A binder for this site on bacterial carboxymuconolactone decarboxylase had to grip a mostly helical, largely greasy surface with charged residues scattered among the nonpolar ones. Greasy side chains offer few hydrogen bonds to steer a partner into place, so a nanobody must match their shape while accommodating the charges. Every structure and outcome here was computed, so the effects on binding are plausible estimates rather than measurements.

Target sequence: MRAYEALGEATQQAGPLDAKTRALAKLGIAVGAWREGAVHSHTRRALDAGCSPDEIRHVVLLATTTLGFPSMMAALTWVEDVLQKK

Starting nanobody: QVQLQESGGGLVQAGGSLRLSCAASGRTSSIYLMGWFRQAPGKEREFVATILIRYDLTYYTDSVKGRFTISRDNAKNTVYLQMNSLKPDDTAVYYCAAALKLSPSMDLAKWFDYWGQGTQVTVSS

A model of the two together, with the target as the first chain:
């Protein structure tokens, strides 16, 4: 049996939201904060959590009525900066 | 790589309606945005409306909201501007524009790489 305490099940359990949902929510917060670097970073984290490019784009589109269309479009370019890099 | 041809302009009395058409040819499957701009004599060209093609998401300048509707017909590679309740202030040359990629500019005109020749709309009082 592995030694514990320090290393055992220190893994934090997902709260009410699963990993994909949390990643998309944090991306939405980054879009709302209007910070290019944060949007780049959270796009990458969403991909790592298993989110599809279309799910990621949808988060940005949802910002239209909150940020306005021009600001949403700028955020979309920031997301595409990451999605179109391979 | 994209050619745009506007039609449907003309003379109309205030309160009337017109429908502009913009036919796209060339690499139309790559078009990301299409939109309409206008330029009145002695004024700078101004944004009117745009449609994000993949999602049919539309956006309008405030002065035309509720009166103008942008739409498209994918089968014909055509975008329309339905203009209702026209006012003399709507008199301008109307330009169709298209973009194949996004640009992070706050100047909306810089989003668009391809432009039509323009069609005149004149609204008499």
């Amino acid at each position: 049996m592995r030694a514990y305490e320090a290393l055992g099940e220190a893994t934090q359990q997902a709260g009410p939201l699963d990993a994909k949902t949390r990643a998309l929510a944090k991306l939405g917060i980054a879009v709302g904060a209007w910070r290019e670097g944060a949007v780049h970073s959270h796009t990458r984290r969403a991909l790592d959590a298993g989110c599809s490019p279309d799910e990621i784009r949808h988060v940005v589109l949802l910002a239209t009525t909150t940020l306005g269309f021009p600001s949403m479009m700028a955020a979309l370019t920031w997301v595409e900066d990451v999605l179109q890099k391979k | 790589q994209v050619q745009l041809q506007e039609s449907g302009g003309g003379l109309v009395q205030a309160g009337g309606s017109l429908r502009l058409s913009c036919a796209a040819s060339g690499r139309t499957s790559s078009i990301y945005l299409m939109g309409w701009f206008r330029q009145a004599p002695g004024k700078e060209r101004e944004f009117v409306a745009t449609i994000l093609i993949r999602y049919d998401l539309t956006y309008y300048t405030d002065s035309v909201k509720g009166r103008f509707t942008i739409s498209r017909d994918n089968a014909k590679n055509t975008v329309y501007l339905q203009m209702n309740s026209l006012k003399p202030d709507d008199t301008a040359v109307y330009y169709c524009a298209a973009a194949l990629k996004l640009s992070p500019s706050m100047d909306l005109a810089k989003w668009f790489d391809y432009w039509g020749q323009g069609t005149q709309v004149t609204v008499s009082s």

Residues are numbered sequentially along each chain, not by an antibody scheme. In the starting model, the nanobody's CDR2 and CDR3 loops supplied most of the interface, meeting on the target's Phe69, Pro70 and Met73. The binder's Arg54 formed a salt bridge with the target's Asp54, while also lying near the like charge of the target's Arg57. A script chose the substitutions, all in the binder, and each candidate was built from and compared with the best design so far.

## Candidate 1: An acid in CDR3

S103D replaced a CDR3 serine that only grazed the target's Thr77. Computed binding stayed about level, and the starting design was kept. The aspartate also just brushed Thr77, so its charge probably had little to act on.

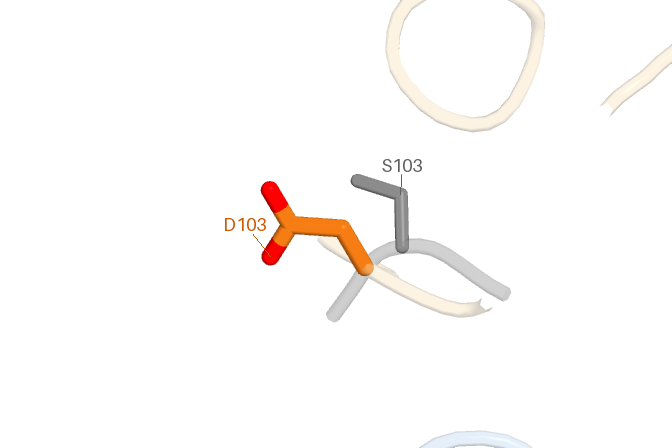
S103D in close-up, with the old side chain gray and the new one orange; target residues, blue in these views, are too distant to appear here. In every panel, a dashed line is a polar contact in that particular model; a bond that most other predictions lack is treated as absent in the text.

## Candidate 2: Leucine to valine

L108V shortened a CDR3 leucine that rested on the target's Pro70. Computed binding went up, making this the best design so far. Valine hardly reached Pro70, but the binder's Met106 now lay against that proline, and its Leu102 reached the target's Glu80. The smaller side chain may have let the rest of the loop settle more closely.

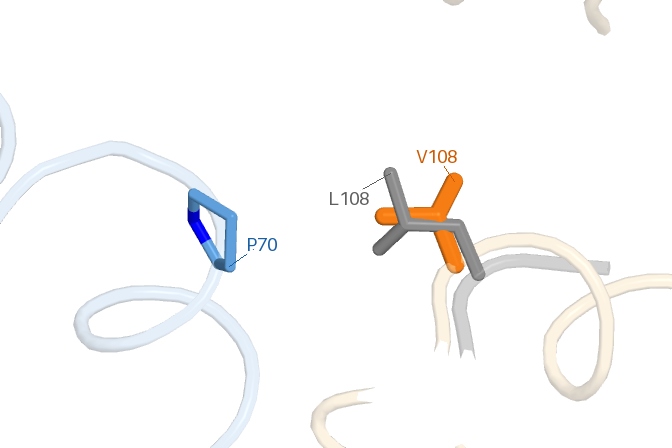
L108V beside the target's Pro70.

## Candidate 3: Changes in all three loops

L33K+T58D+L102I altered Leu33 in CDR1, which touched the target's Met73; Thr58 in CDR2, which skimmed its Phe69; and Leu102 in CDR3, which lay along its Leu76, Thr77 and Glu80. The combination was predicted to impair binding severely, and no reliable pose emerged. New charges beside nonpolar residues may have been costly to strip of water, though the isoleucine could also have contributed.

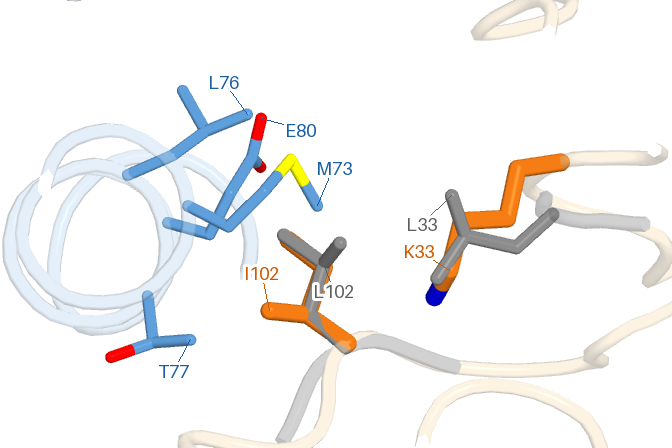
L102I and L33K with the target's Met73, Leu76, Thr77 and Glu80.

## Candidate 4: Leucine at position 59

Y59L exchanged the CDR2 tyrosine that covered the target's Phe69 and Pro70. Computed binding fell sharply, leaving the nanobody without a dependable placement. This lone substitution showed that being hydrophobic was not enough here. Flat aromatic rings pack well against both phenylalanine and proline, and leucine probably could not supply that broad face.

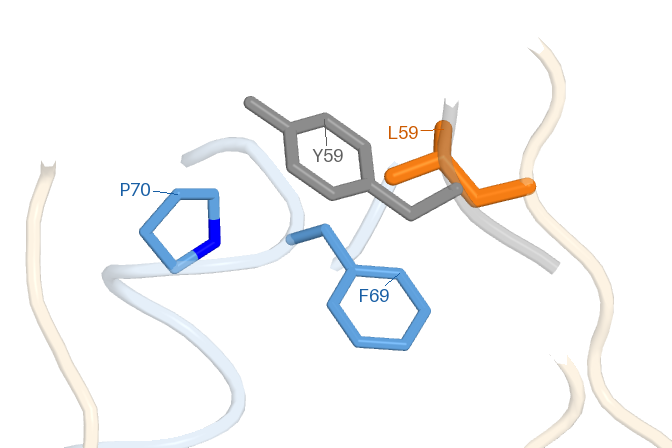
Y59L next to the target's Phe69 and Pro70.

## Candidate 5: Phenylalanine and aspartate

Y59F+V108D removed the hydroxyl from the tyrosine on the target's Phe69 and Pro70, and put an acid in place of the valine at the fringe of Pro70. The candidate was far inferior by the score, and its pose was uncertain. Since the ring survived, the cause could have been the missing hydroxyl, a charge near a nonpolar patch, or both.

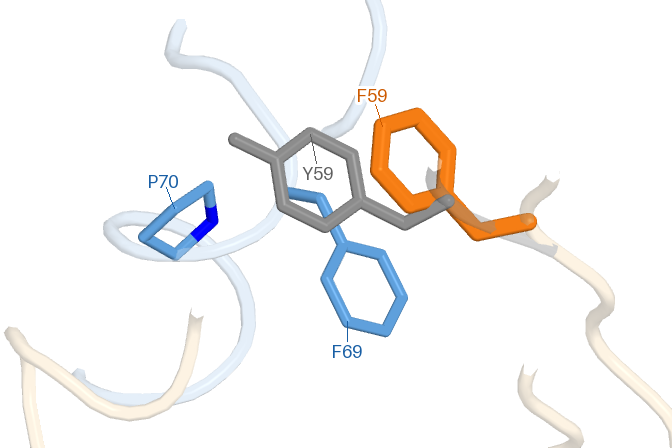
Y59F with the target's Phe69 and Pro70.

## Candidate 6: Redistributing tyrosines

L33Y+L52Y+Y55A enlarged the two leucines on the target's Met73 and cut back Tyr55, a CDR2 residue touching the target's Leu61. Computed binding dropped steeply, and the complex could not be modelled with confidence. The new rings may have crowded Met73 while alanine left Leu61 uncovered.

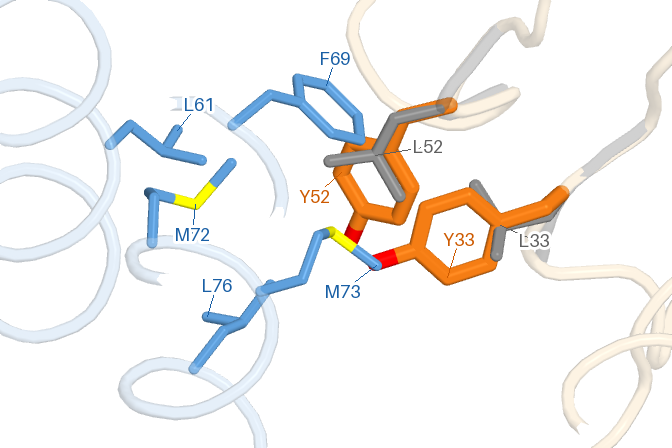
L52Y and L33Y, overlaid on the earlier design's pose, near the target's Leu61, Phe69, Met72, Met73 and Leu76.

## Candidate 7: Moving rings within CDR3

M106F+V108F+W111L changed Met106, which touched the target's Trp34 and Pro70; Val108, at the margin of Pro70; and Trp111, which spanned the target's Phe69, Pro70 and Met73. This was predicted to impair binding, although a pose remained.

The binder's Phe106 kept only Trp34 and its Leu111 only Phe69, while its Phe108 reached Phe69 and Pro70. Elsewhere, the binder's Leu33 moved from Met73 to Phe69, its Tyr55 gained the target's Arg57, and its Tyr59 traded Pro70 for the target's Thr64. The new contacts apparently did not make up for thinner coverage of Met73 and altered packing around Pro70.

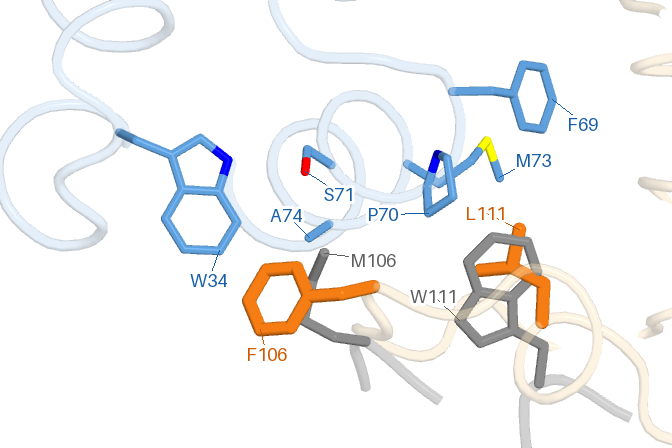
M106F and W111L among the target's Trp34, Phe69, Pro70 and Met73.

## Candidate 8: New shapes in CDR2

L52W+L57V+Y59M replaced the binder's Leu52, on the target's Met73, along with its Leu57, on Phe69, and Tyr59, on Phe69 and Pro70. Computed binding went down heavily, with no trustworthy pose. All the replacements were hydrophobic, which points to shape as the likely problem, including the lost ring at position 59.

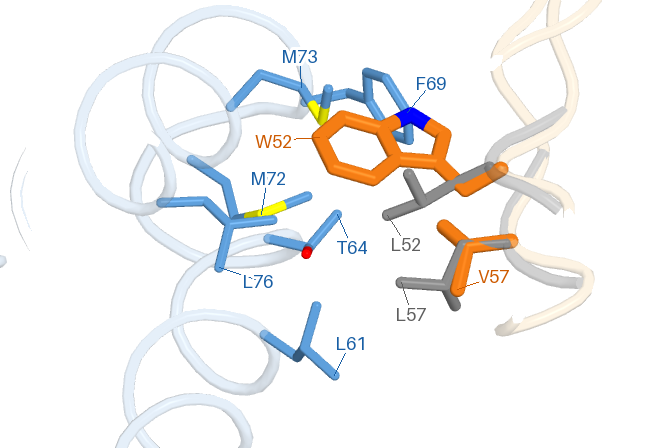
L52W and L57V, superimposed on the earlier design's pose, with the target's Leu61, Phe69, Met72 and Met73.

## Candidate 9: Phenylalanine and alanine

Y55F+L57A trimmed the binder's Tyr55, on the target's Leu61, and its Leu57, on the target's Phe69. By the score, the result was greatly inferior. Phe55 held Leu61 and added the target's Arg57, but Ala57 had no stable contact, and the binder's Leu102 lost the target's Glu80. A gap beside Phe69 seems the likelier cause, although neither substitution was tested alone.

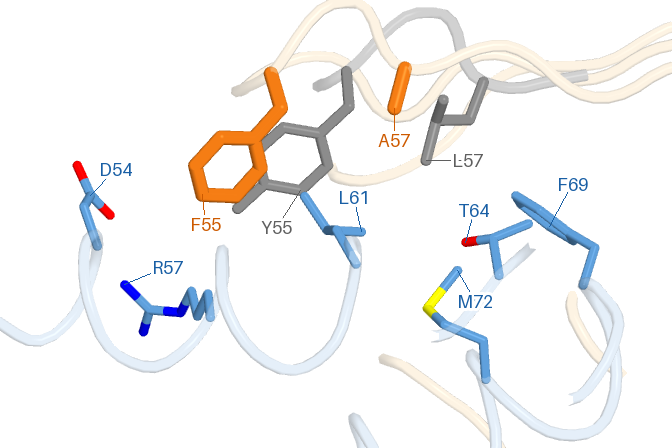
Y55F and L57A facing the target's Arg57, Leu61, Thr64 and Phe69.

## Candidate 10: Glutamine and two aliphatic swaps

Y59Q+L102I+M106L changed the tyrosine on the target's Phe69 and Pro70, the leucine on its Leu76, Thr77 and Glu80, and the methionine on its Trp34 and Pro70. A large loss of binding was predicted, and the placement became unreliable. Trading the ring at 59 for a polar amide could have been enough, so little can be said about the CDR3 changes.

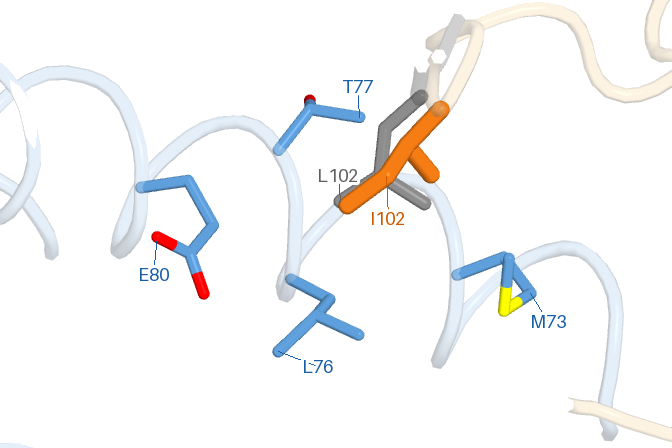
L102I alongside the target's Met73, Leu76, Thr77 and Glu80.

## Candidate 11: Asparagine and leucine

L57N+Y59L substituted two CDR2 residues that lay against the target's Phe69, with Tyr59 also covering Pro70. Computed binding again plunged, and no credible pose was found. Y59L had done this by itself, so the result showed only that asparagine at 57 did not rescue it.

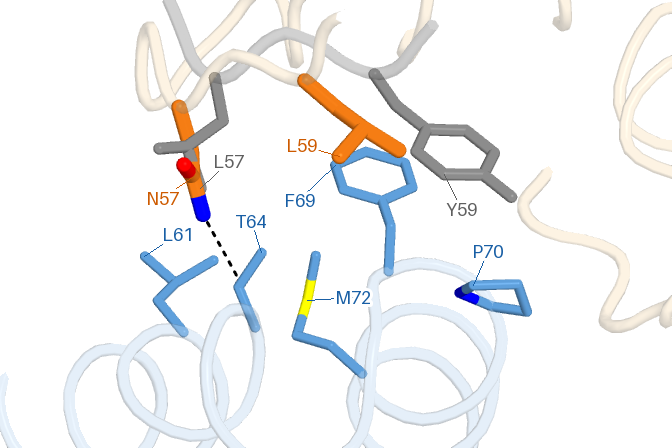
L57N and Y59L around the target's Leu61, Phe69 and Pro70.

## Candidate 12: Relocating aromatic bulk

L52F+Y55A+Y59L put a ring in place of the leucine on the target's Met73 and removed the rings on its Leu61 and its Phe69 and Pro70. The candidate was much inferior by the score, with its binding mode unresolved. A ring at 52 evidently could not compensate for those removed, but Y59L obscured its individual effect.

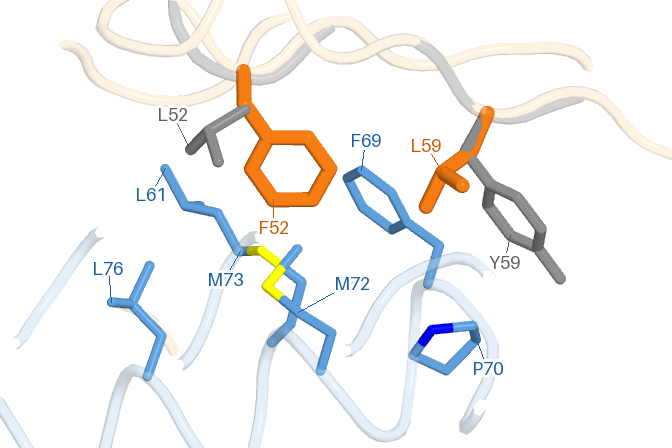
L52F and Y59L, placed on the earlier design's pose, with the target's Leu61, Phe69, Pro70 and Met73.

## Candidate 13: An amide at position 52

L52N swapped the leucine on the target's Met73 for a polar residue of similar size. This alone was predicted to impair binding drastically, and confidence in the pose was lost. An amide needs hydrogen-bond partners to replace the water it sheds, and this nonpolar neighborhood probably offered too few.

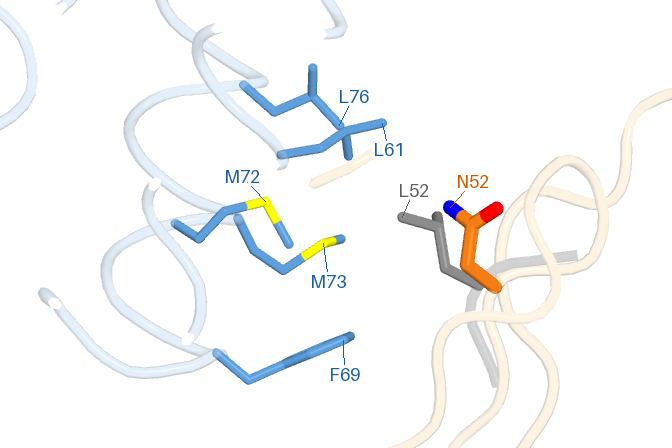
L52N, laid over the earlier design's pose, near the target's Phe69, Met72, Met73 and Leu76.

## Candidate 14: CDR1 and CDR3 together

L33N+M106F+W111L altered the leucine on the target's Met73, the methionine on its Trp34 and Pro70, and the tryptophan across its Phe69, Pro70 and Met73. Computed binding went far down, without a convincing pose. Candidate 7 had kept a pose with the same changes at 106 and 111, so the polar Asn33 or the absence of Phe108 may have deepened the loss.

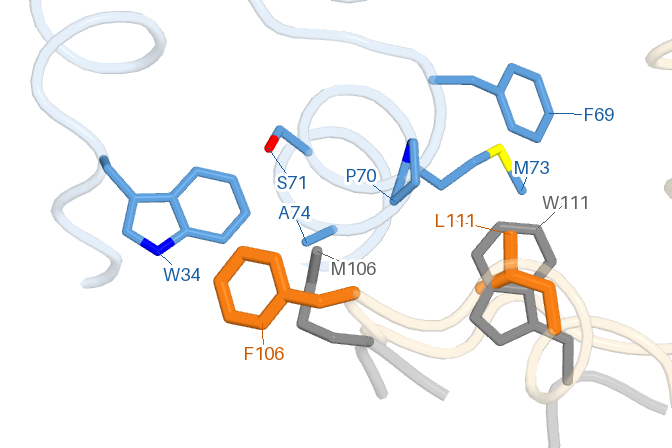
M106F and W111L with the target's Trp34, Phe69, Pro70 and Met73.

## Candidate 15: Around the target's Met73

I31L+L33N+L52F changed CDR1's Ile31, which had no consistent target contact, and both leucines on the target's Met73. The outcome was far inferior by the score, and the nanobody could not be placed reliably. Added polarity and bulk near Met73 were plausible culprits, though their effects could not be separated.

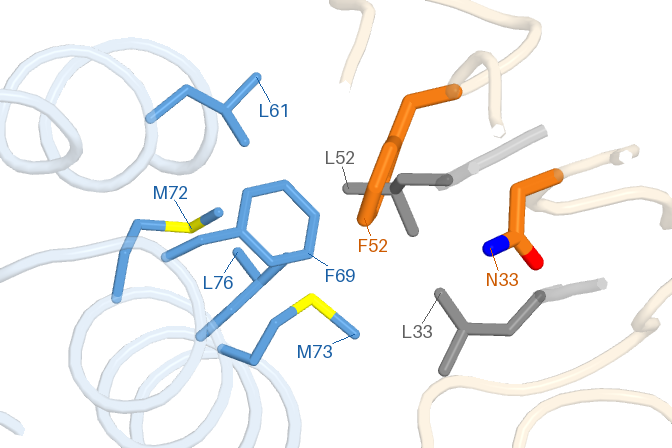
L52F and L33N near the target's Phe69, Met72, Met73 and Leu76.

## Candidate 16: Tryptophan and tyrosine

Y55W+L102Y enlarged the tyrosine on the target's Leu61 and the leucine along its Leu76, Thr77 and Glu80. The pair was predicted to improve binding and replaced candidate 2 as the best design so far.

The binder's Trp55 touched the target's Arg57 as well as Leu61, while its Tyr102 kept the leucine's partners. In CDR3, Ser103 gained a backbone hydrogen bond to the target's Thr77, and Pro104 reached the target's Trp78. Large rings may suit these spots because they can cover nonpolar atoms while tolerating charged neighbors. The gain could not be assigned to either substitution alone.

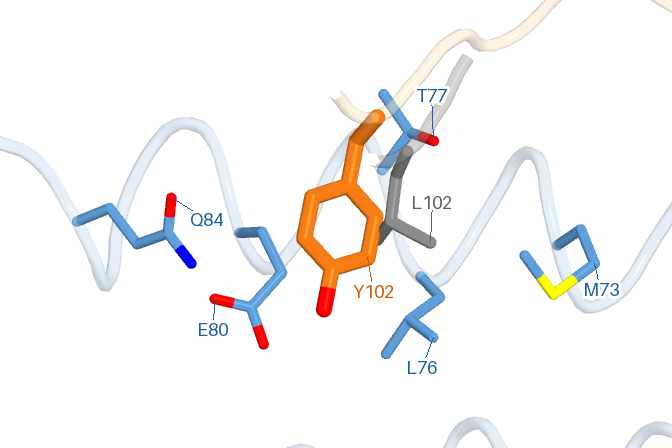
L102Y with the target's Met73, Leu76, Thr77, Glu80 and Gln84.

## Candidate 17: Isoleucine, tryptophan and alanine

L57I+Y59W+P104A changed the leucine on the target's Phe69, the tyrosine on its Phe69 and Pro70, and the proline on its Ala74, Thr77 and Trp78. Computed binding rose, and all three substitutions were carried forward.

The binder's Ile57 added the target's Leu61 to its contact with Phe69, while Trp59 and Ala104 kept their predecessors' partners. The binder's Tyr32 moved onto the target's Met73 as Leu33 and Leu52 left it. Tryptophan preserved a broad aromatic face at 59, and isoleucine may have filled the neighboring space better, but no substitution was isolated.

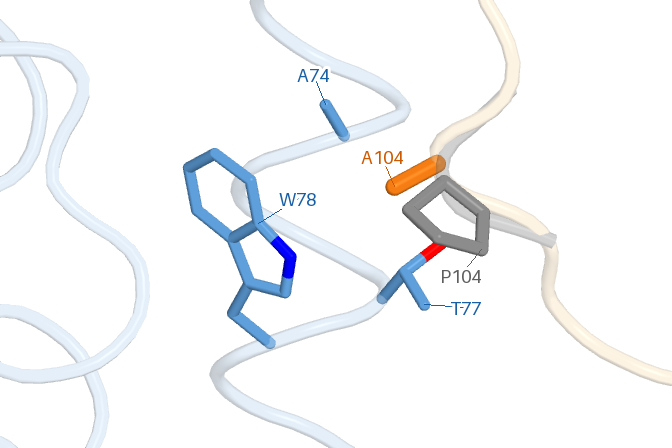
P104A against the target's Ala74, Thr77 and Trp78.

## What this target asks of a binder

Candidate 17 was the best design overall, carrying Y55W+L57I+Y59W+L102Y+P104A+L108V. It was far superior to the start by the score, with a confidently modelled interface.

Final nanobody: QVQLQESGGGLVQAGGSLRLSCAASGRTSSIYLMGWFRQAPGKEREFVATILIRWDITWYTDSVKGRFTISRDNAKNTVYLQMNSLKPDDTAVYYCAAALKYSASMDVAKWFDYWGQGTQVTVSS

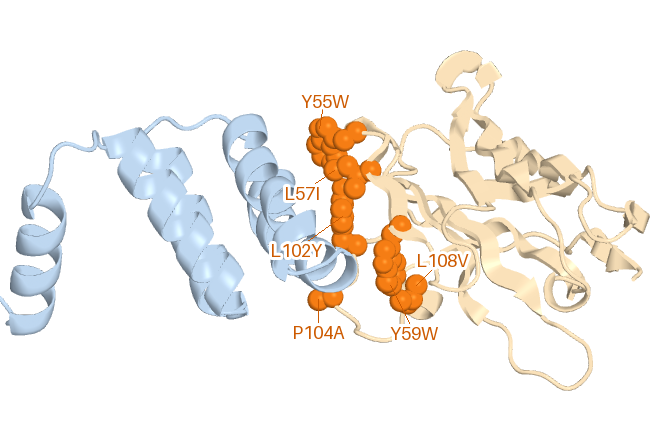
The final complex, with the target pale blue, the binder pale orange and side chains that differ from the start shown as orange spheres.

The predictions favored broad, well-fitted nonpolar cover over the target's Phe69, Pro70 and Met73. That meant tyrosine or tryptophan at binder position 59, leucine or isoleucine at 57, and tryptophan retained at 111, with Thr50 and Tyr32 adding contact. Leucine remained the preferred residue at 52, where it ended up against the target's Leu76.

Around that core, they favored large aromatics at binder positions 55 and 102, as a pair, facing the target's Arg57 and Leu61 and its Leu76, Thr77 and Glu80, respectively. Valine was preferred to leucine at 108, alanine was accommodated at 104, and the binder's Met106 stayed on the target's Trp34. The salt bridge from the binder's Arg54 to the target's Asp54 persisted but was never tested.

The clearest changes to avoid were leucine at 59 and asparagine at 52, each predicted to be very damaging alone. With less certainty, since they came in combinations, the predictions also disfavored polar or charged residues at 33, rings at 52, and smaller side chains at 57 or 111.